Biochemist: The target is bacterial holo-[acyl-carrier-protein] synthase: MILGIGVDLIDVRRIEGIIFRWQHRFLKRIFTEKEIHHCNNKKNPAQRFATRFAAKHAFAKALFPKGADGIHFQHIEIDQRDERPSVNLWGKVKERADAFGVKNIHLMVSHDGDYAVANVVLEG

The starting nanobody is: EVQLVESGGGLVQPGGSLRLSCAASGFTSGFYVISWVRQAPGKGLEWIGRIDDDGDTEYNPSLKSLVTISRDNSKNTLYLQMNSLRAEDTATYYCAREDLLRLGRLYWGQGTTVTVSS

Structure prediction before any mutation:
Amino acid sequence: MILGIGVDLIDVRRIEGIIFRWQHRFLKRIFTEKEIHHCNNKKNPAQRFATRFAAKHAFAKALFPKGADGIHFQHIEIDQRDERPSVNLWGKVKERADAFGVKNIHLMVSHDGDYAVANVVLEG
Amino acid sequence: EVQLVESGGGLVQPGGSLRLSCAASGFTSGFYVISWVRQAPGKGLEWIGRIDDDGDTEYNPSLKSLVTISRDNSKNTLYLQMNSLRAEDTATYYCAREDLLRLGRLYWGQGTTVTVSS
Repeated sequence: MILGIGVDLIDVRRIEGIIFRWQHRFLKRIFTEKEIHHCNNKKNPAQRFATRFAAKHAFAKALFPKGADGIHFQHIEIDQRDERPSVNLWGKVKERADAFGVKNIHLMVSHDGDYAVANVVLEG
Repeated sequence: EVQLVESGGGLVQPGGSLRLSCAASGFTSGFYVISWVRQAPGKGLEWIGRIDDDGDTEYNPSLKSLVTISRDNSKNTLYLQMNSLRAEDTATYYCAREDLLRLGRLYWGQGTTVTVSS
């Protein structure tokens, strides 16, 4: 049973600009240390950050379609070590997903030129 | 929708002190930075300082000894305390909120006017 769907489209240049202006302050609030380390070790870090940012937003839209206060993006970790990217959850985000009966999180990301897109399907 | 409202401006004598307020409403993001900015008559914008949602502050070095930015989370209100006011502090004072979850989307208040005069 599909419990929620979310999509987010990001202009990589916009997140690149935010990272340039706010650097560490932005990155630490949005991304886990694992994500920051992984993205910074790639040839195009801004693109890698953009796909994860889009994924976190897509996930948040799927879980909270009417919006919610105080979503902690560090508690939504995108793990790209598998054949498909997967999502690790902690804290109140995990509690909400469990309470909604989420059993599977389907995540797909793509990029082309200056754009990154993420799609999330929550399955119960 | 979202709204920022400055208040507390008015006439104050040289050497006096004044506290400005910035009340925020309608915002759902918990990841933001709010700045105080002023504009004296006939001049450009001057950045005063900022405070983030964690309470960390940063100030314009030329104003650092004269101003303090603080926040009351229970009221969703930001304050600018100004001391030892001089005629050159006469300006319209604005708060501006940058939503970092929306990649820096910026919202402005309407401003409050401070006049420092005998």

All structures and outcomes here are computed predictions, not laboratory measurements.

Numbering each chain sequentially, what do the binder substitutions Y32E and R102Y do?

Structural biologist: The modelled interface deteriorates. Originally, binder Tyr32 in CDR1 grazes target Arg25, and binder Arg102 in CDR3 makes a backbone hydrogen bond to target Arg14. The new design cannot be placed reliably, so its contacts offer no explanation.

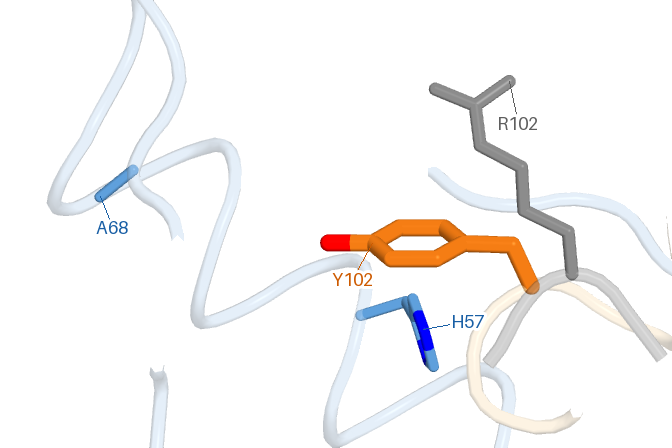
R102Y near target His57 and Ala68, with the old side chain gray, the new one orange and target residues blue. Dashes in these pictures mark polar contacts in a single prediction; the text goes by what most predictions agree on, which may be fewer bonds.

Biochemist: What about L101E with R105K?

Structural biologist: This design scores above the start and becomes the current lead. Binder Glu101 keeps leucine's contact with target Phe73 and backbone hydrogen bond to target His57, and adds target Ile30. Binder Lys105 brushes target Arg14, where arginine had no stable partner. CDR1 also gains contacts with target Gly67 and Asp69. Neither substitution can be credited separately.

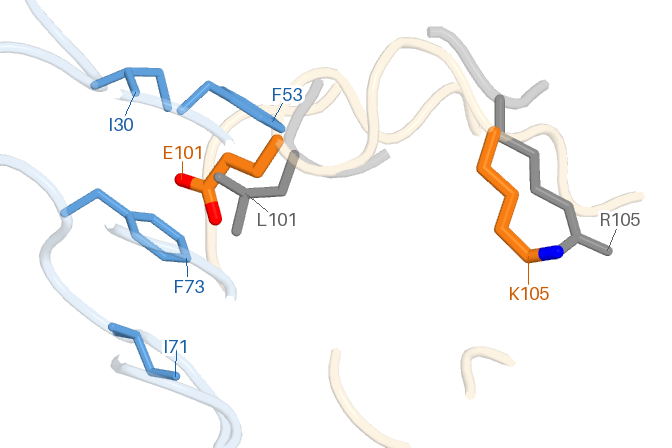
L101E and R105K with target Ile30, Phe53, Ile71 and Phe73.

Biochemist: How does that lead respond to V33I and E98I?

Structural biologist: It deteriorates sharply, leaving no dependable model of the complex. In the lead, binder Val33 rests against target Trp22, and binder Glu98 forms a salt bridge with target Arg21. Isoleucine cannot keep that bridge, though this need not be the cause.

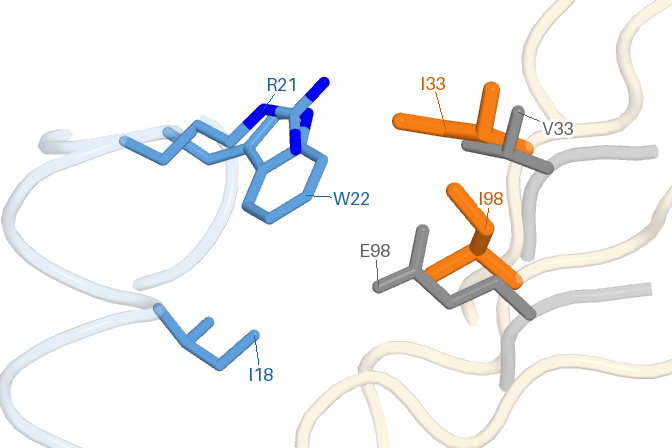
V33I and E98I with target Ile18, Arg21 and Trp22.

Biochemist: And S29F with R102E?

Structural biologist: The pair is predicted to be severely damaging. In the lead, binder Ser29 hydrogen-bonds to target Asp69, and binder Arg102 has its backbone bond to target Arg14. The substitutions remove a hydroxyl and reverse a charge, but the resulting placement is too uncertain to show which matters.

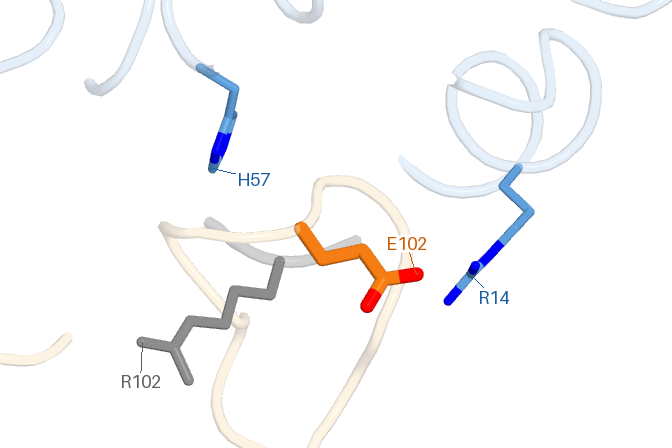
R102E with target Arg14 and His57.

Biochemist: What happens with V33I and L106E?

Structural biologist: The design scores below the current lead. Binder Ile33 meets target Trp22 as valine does, and binder position 106 has no lasting contact either way. Binder Phe27 and Ser29 lose contacts in the target's Gly67 to Asp69 loop, which may outweigh a new one there from binder Thr28.

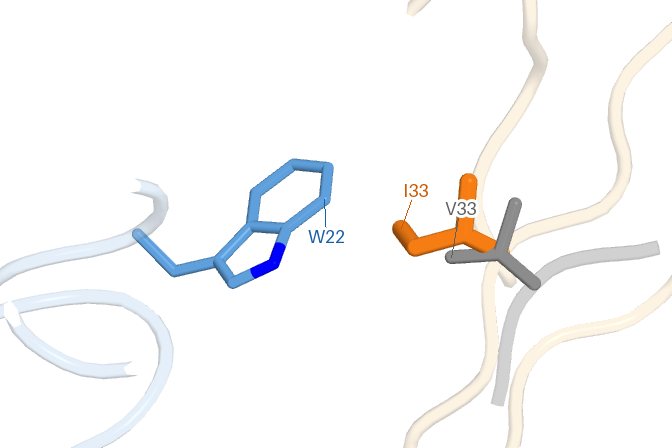
V33I beside target Trp22.

Biochemist: How do S29H and R102D fare?

Structural biologist: The modelled interface deteriorates. Binder His29 lies against target His72, giving up serine's hydrogen bonds to target Asp69. Binder Asp102 only skims target Arg14, without the backbone bond. Losing these polar links plausibly costs more than the new packing returns.

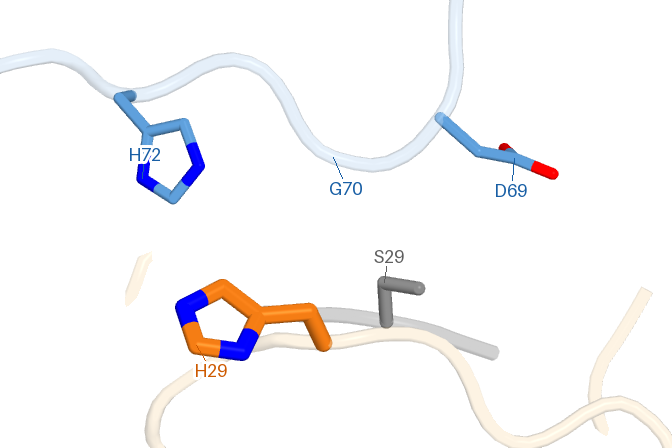
S29H with target Asp69, Gly70 and His72.

Biochemist: What comes of D52E with L103F?

Structural biologist: They are predicted to be damaging. Binder Glu52 retains the salt bridge to target Arg25 and reaches target Trp22. Binder Phe103 keeps leucine's contacts with target Ile10, Ile15 and Phe53, adding target Asp8 and His57. The ring may suit this largely hydrophobic patch less well, but the contacts do not explain the decline.

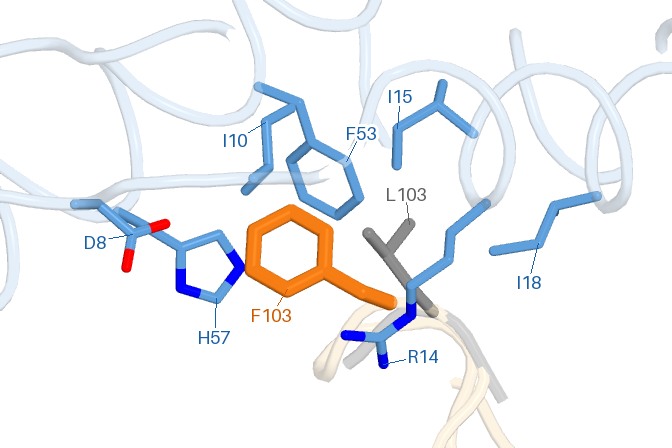
L103F among target Asp8, Ile10, Arg14, Ile15, Ile18, Phe53 and His57.

Biochemist: What does R102E do alone?

Structural biologist: It scores below the current lead. The backbone bond to target Arg14 survives, as it needs no particular side chain. However, CDR1 trades its contacts with target Gly67 and Asp69 for target Arg29 and Ile30, so the cost may be indirect.

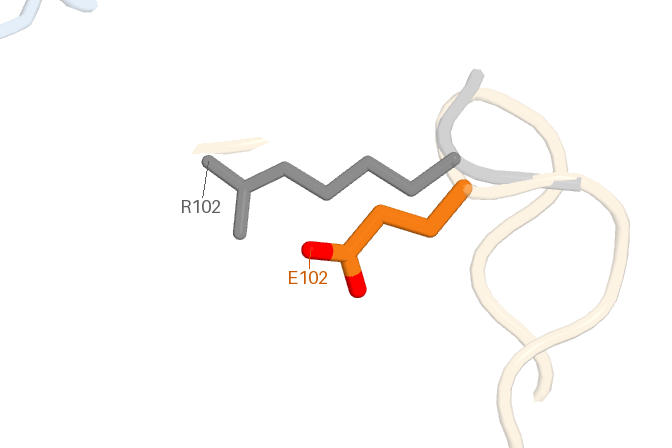
R102E, with no target residue near enough to draw.

Biochemist: And V33I alone?

Structural biologist: The modelled interface deteriorates greatly. Binder Ile33 still touches target Trp22, while CDR1 lets go of target Gly67 and Asp69 and gains a backbone bond to target Arg29. In this arrangement, even one extra carbon may displace the loop.

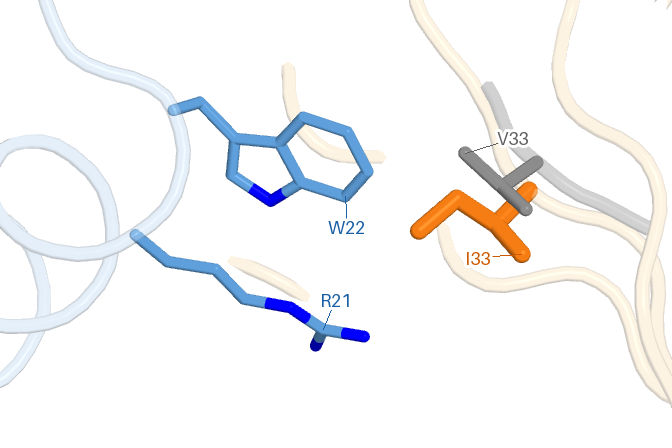
V33I with target Arg21 and Trp22.

Biochemist: What about F31Q together with V33L?

Structural biologist: That design scores far below the current lead and has no trustworthy placement. In the lead, binder Phe31 nestles among target Trp22, Arg25, Phe26 and Arg29, with binder Val33 also against the tryptophan. Polar glutamine probably replaces the ring poorly, although leucine's different shape could contribute.

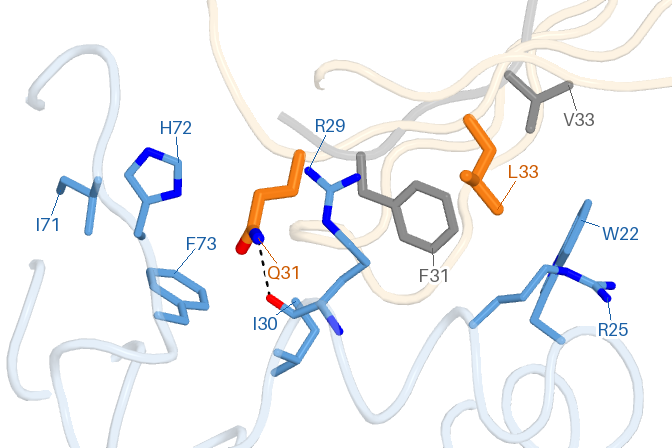
F31Q and V33L with target residues including Trp22, Arg25 and Arg29.

Biochemist: Suppose S29F is paired with E98I?

Structural biologist: The modelled interface improves, and both substitutions enter the current lead. Binder Ile98 exchanges the salt bridge to target Arg21 for contact with target Trp22, a natural partner for a hydrophobic side chain. The nanobody shifts: its Phe29 has no persistent contact, but its Thr28 takes over hydrogen bonding to target Asp69, and its Phe31 gains a backbone bond to target Arg29. Both substitutions appear in earlier, poorer designs, so their value seems to depend on context.

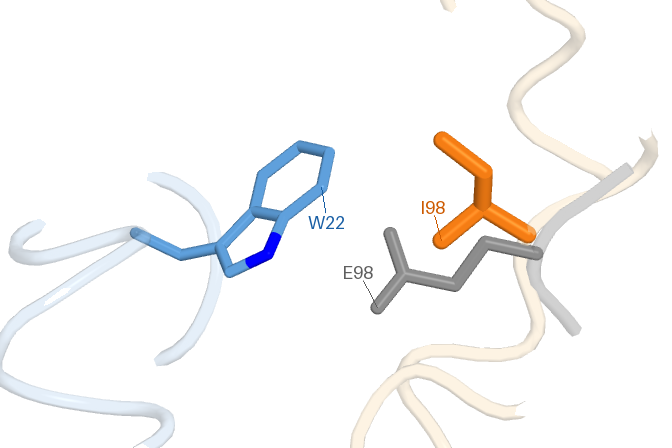
E98I beside target Trp22, with the old binder laid onto the new pose.

Biochemist: What if E101L and K105R restore those starting residues?

Structural biologist: The reversal is predicted to be highly damaging, with no reliable docking arrangement. In the shifted lead, binder Glu101 forms a salt bridge with target Arg29, while binder Lys105 has no regular partner. That suggests the lost carboxylate matters, without isolating it.

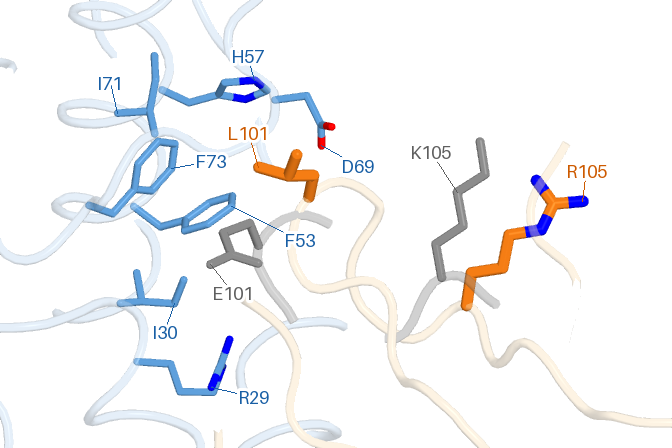
E101L and K105R with target residues including Arg29, Ile30, His57 and Phe73.

Biochemist: How does R102E do on this lead?

Structural biologist: It scores far below it. Binder Arg102 makes only glancing contact with target Arg14, and the glutamate design cannot be positioned with confidence. So faint a contact does not account for the drop.

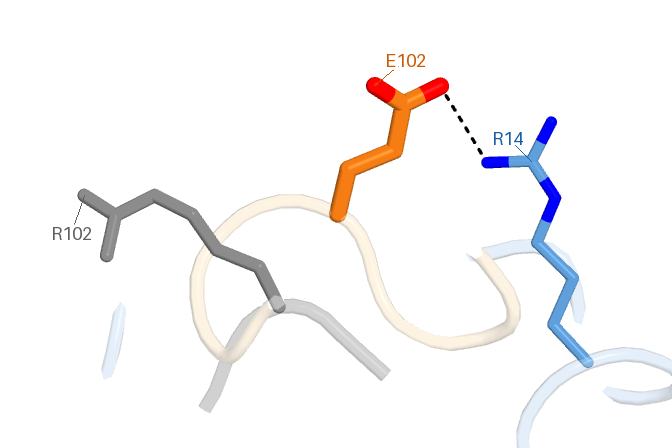
R102E near target Arg14.

Biochemist: And V33I on the same lead?

Structural biologist: Here it is predicted to be advantageous, and it is carried forward. Binder Val33 now scarcely reaches target Trp22, whereas Ile33 sits against it. The shift has apparently opened room for the extra carbon that was costly before.

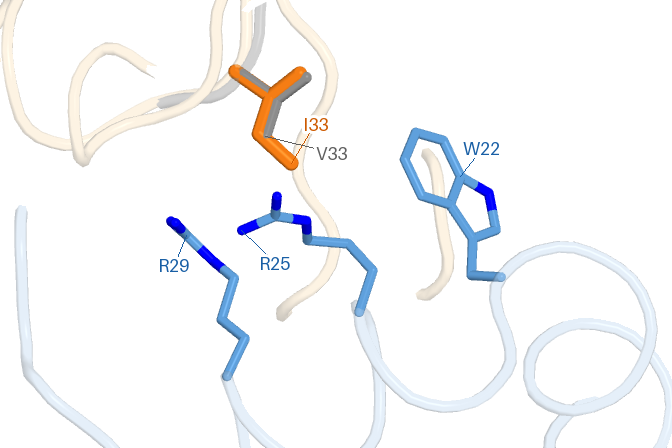
V33I with target Trp22, Arg25 and Arg29.

Biochemist: What do D54E and D56T do in CDR2?

Structural biologist: They are predicted to be tolerated, scoring about level, so the current lead stays. Binder position 54 loses its salt bridge to target Arg25, and binder position 56 has no consistent contact on either side of this comparison. That particular bridge appears dispensable.

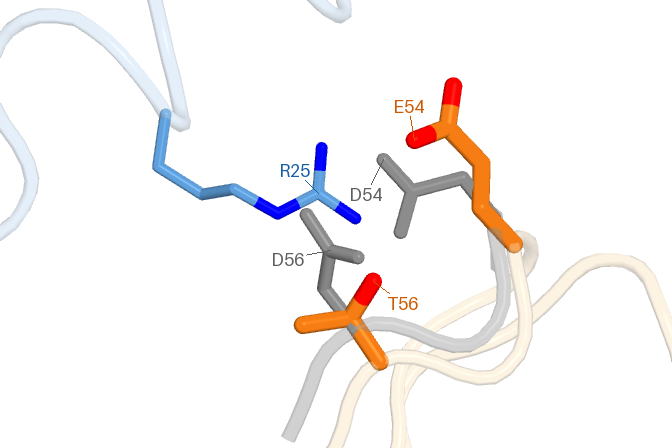
D54E and D56T near target Arg25.

Biochemist: How about T28H with E101V?

Structural biologist: The modelled interface deteriorates badly, and no convincing pose emerges. In the lead, binder Thr28 hydrogen-bonds to target Asp69, and binder Glu101 pairs with target Arg29. Valine has no charge and histidine has a different hydrogen-bonding geometry, so either could be responsible.

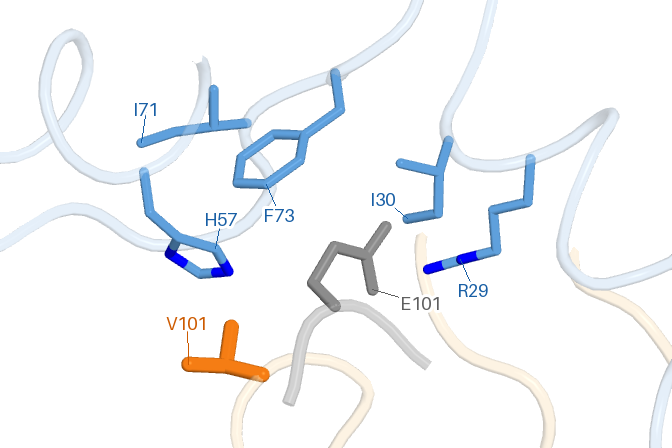
E101V laid onto the earlier design's pose, with target Arg29, Ile30, His57, Ile71 and Phe73.

Biochemist: What results from I34M with R102E?

Structural biologist: This design scores above the current lead and replaces it. Binder position 34 makes no sustained target contact before or after. Binder Glu102 grazes target Arg14, as arginine does, and also target His57. An acid might suit that neighborhood, but R102E alone is damaging on earlier leads, so charge is not a sufficient explanation. The contacts leave this gain unexplained.

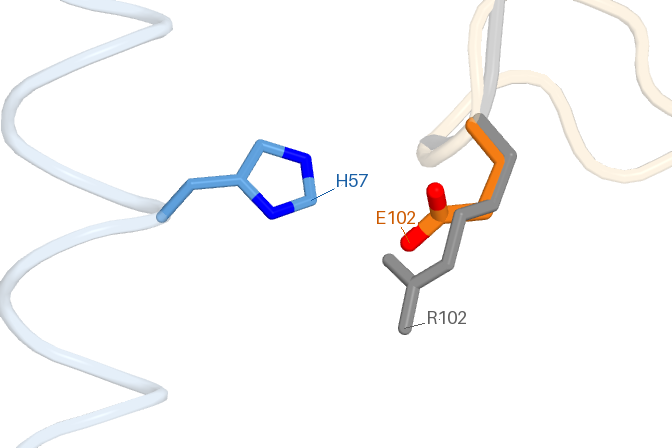
R102E near target His57.

Biochemist: And E101F?

Structural biologist: It is predicted to be strongly damaging. Binder Phe101 keeps the contacts with target Ile30 and Phe73 and the backbone bond to target His57, but loses the packing and salt bridge with target Arg29. CDR1 also sheds contacts with target Trp22, Arg29 and Asp69. This single substitution suggests that hydrophobic bulk cannot replace the charge pair.

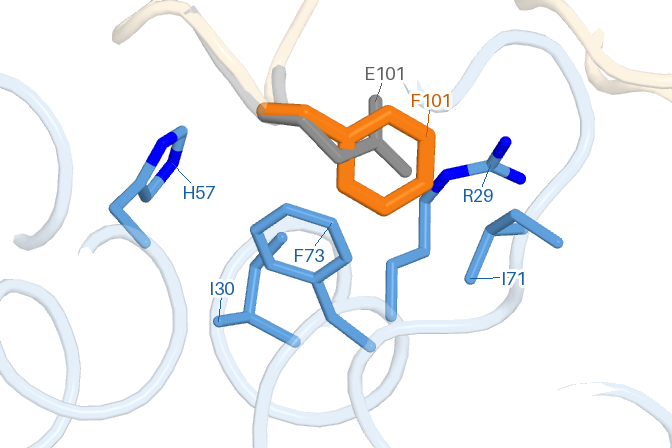
E101F with target Arg29, Ile30, His57, Ile71 and Phe73.

Biochemist: Which design stands highest overall?

Structural biologist: The one carrying S29F, V33I, I34M, E98I, L101E, R102E and R105K. It scores far above the start, with a confidently predicted interface: EVQLVESGGGLVQPGGSLRLSCAASGFTFGFYIMSWVRQAPGKGLEWIGRIDDDGDTEYNPSLKSLVTISRDNSKNTLYLQMNSLRAEDTATYYCARIDLEELGKLYWGQGTTVTVSS

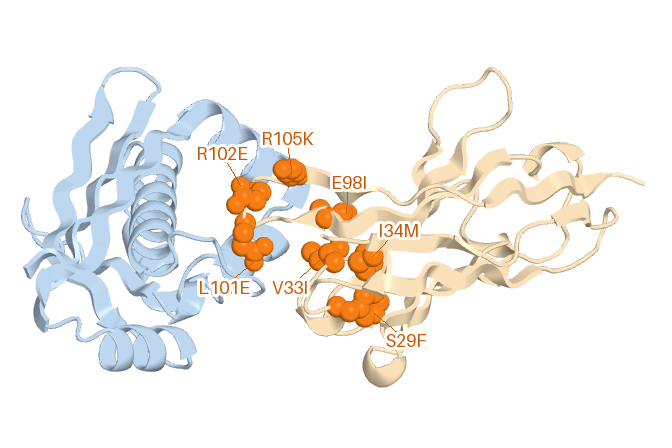
The final complex, with the target pale blue, the binder pale orange and side chains that differ from the start as orange spheres.

Biochemist: What does this target want from a binder?

Structural biologist: The predictions favor hydrophobic packing alongside acidic groups that meet the target's arginines. Binder Ile33, Ile98 and Leu100 gather around target Trp22, while binder Leu103 fits against target Ile10, Ile18, Phe26 and Phe53. Binder Asp52 pairs with target Arg25, and binder Asp53 and Glu101 with target Arg29. In CDR1, the polar Thr28 and Tyr32 hydrogen-bond to target Asp69, and the aromatic Phe31 covers target Arg29 and the loop from Gly70 to His72.

The models disfavor hydrophobic replacements for binder Glu101 and, on evidence from paired substitutions only, glutamine at binder position 31, histidine at 28 and phenylalanine at 103. Preferences at binder positions 33 and 102 are conditional: isoleucine at 33 helps only after the pose shifts, and glutamate at 102 features in a gain only alongside Ile33 and Met34. A substitution is therefore worth reassessing whenever its surroundings change.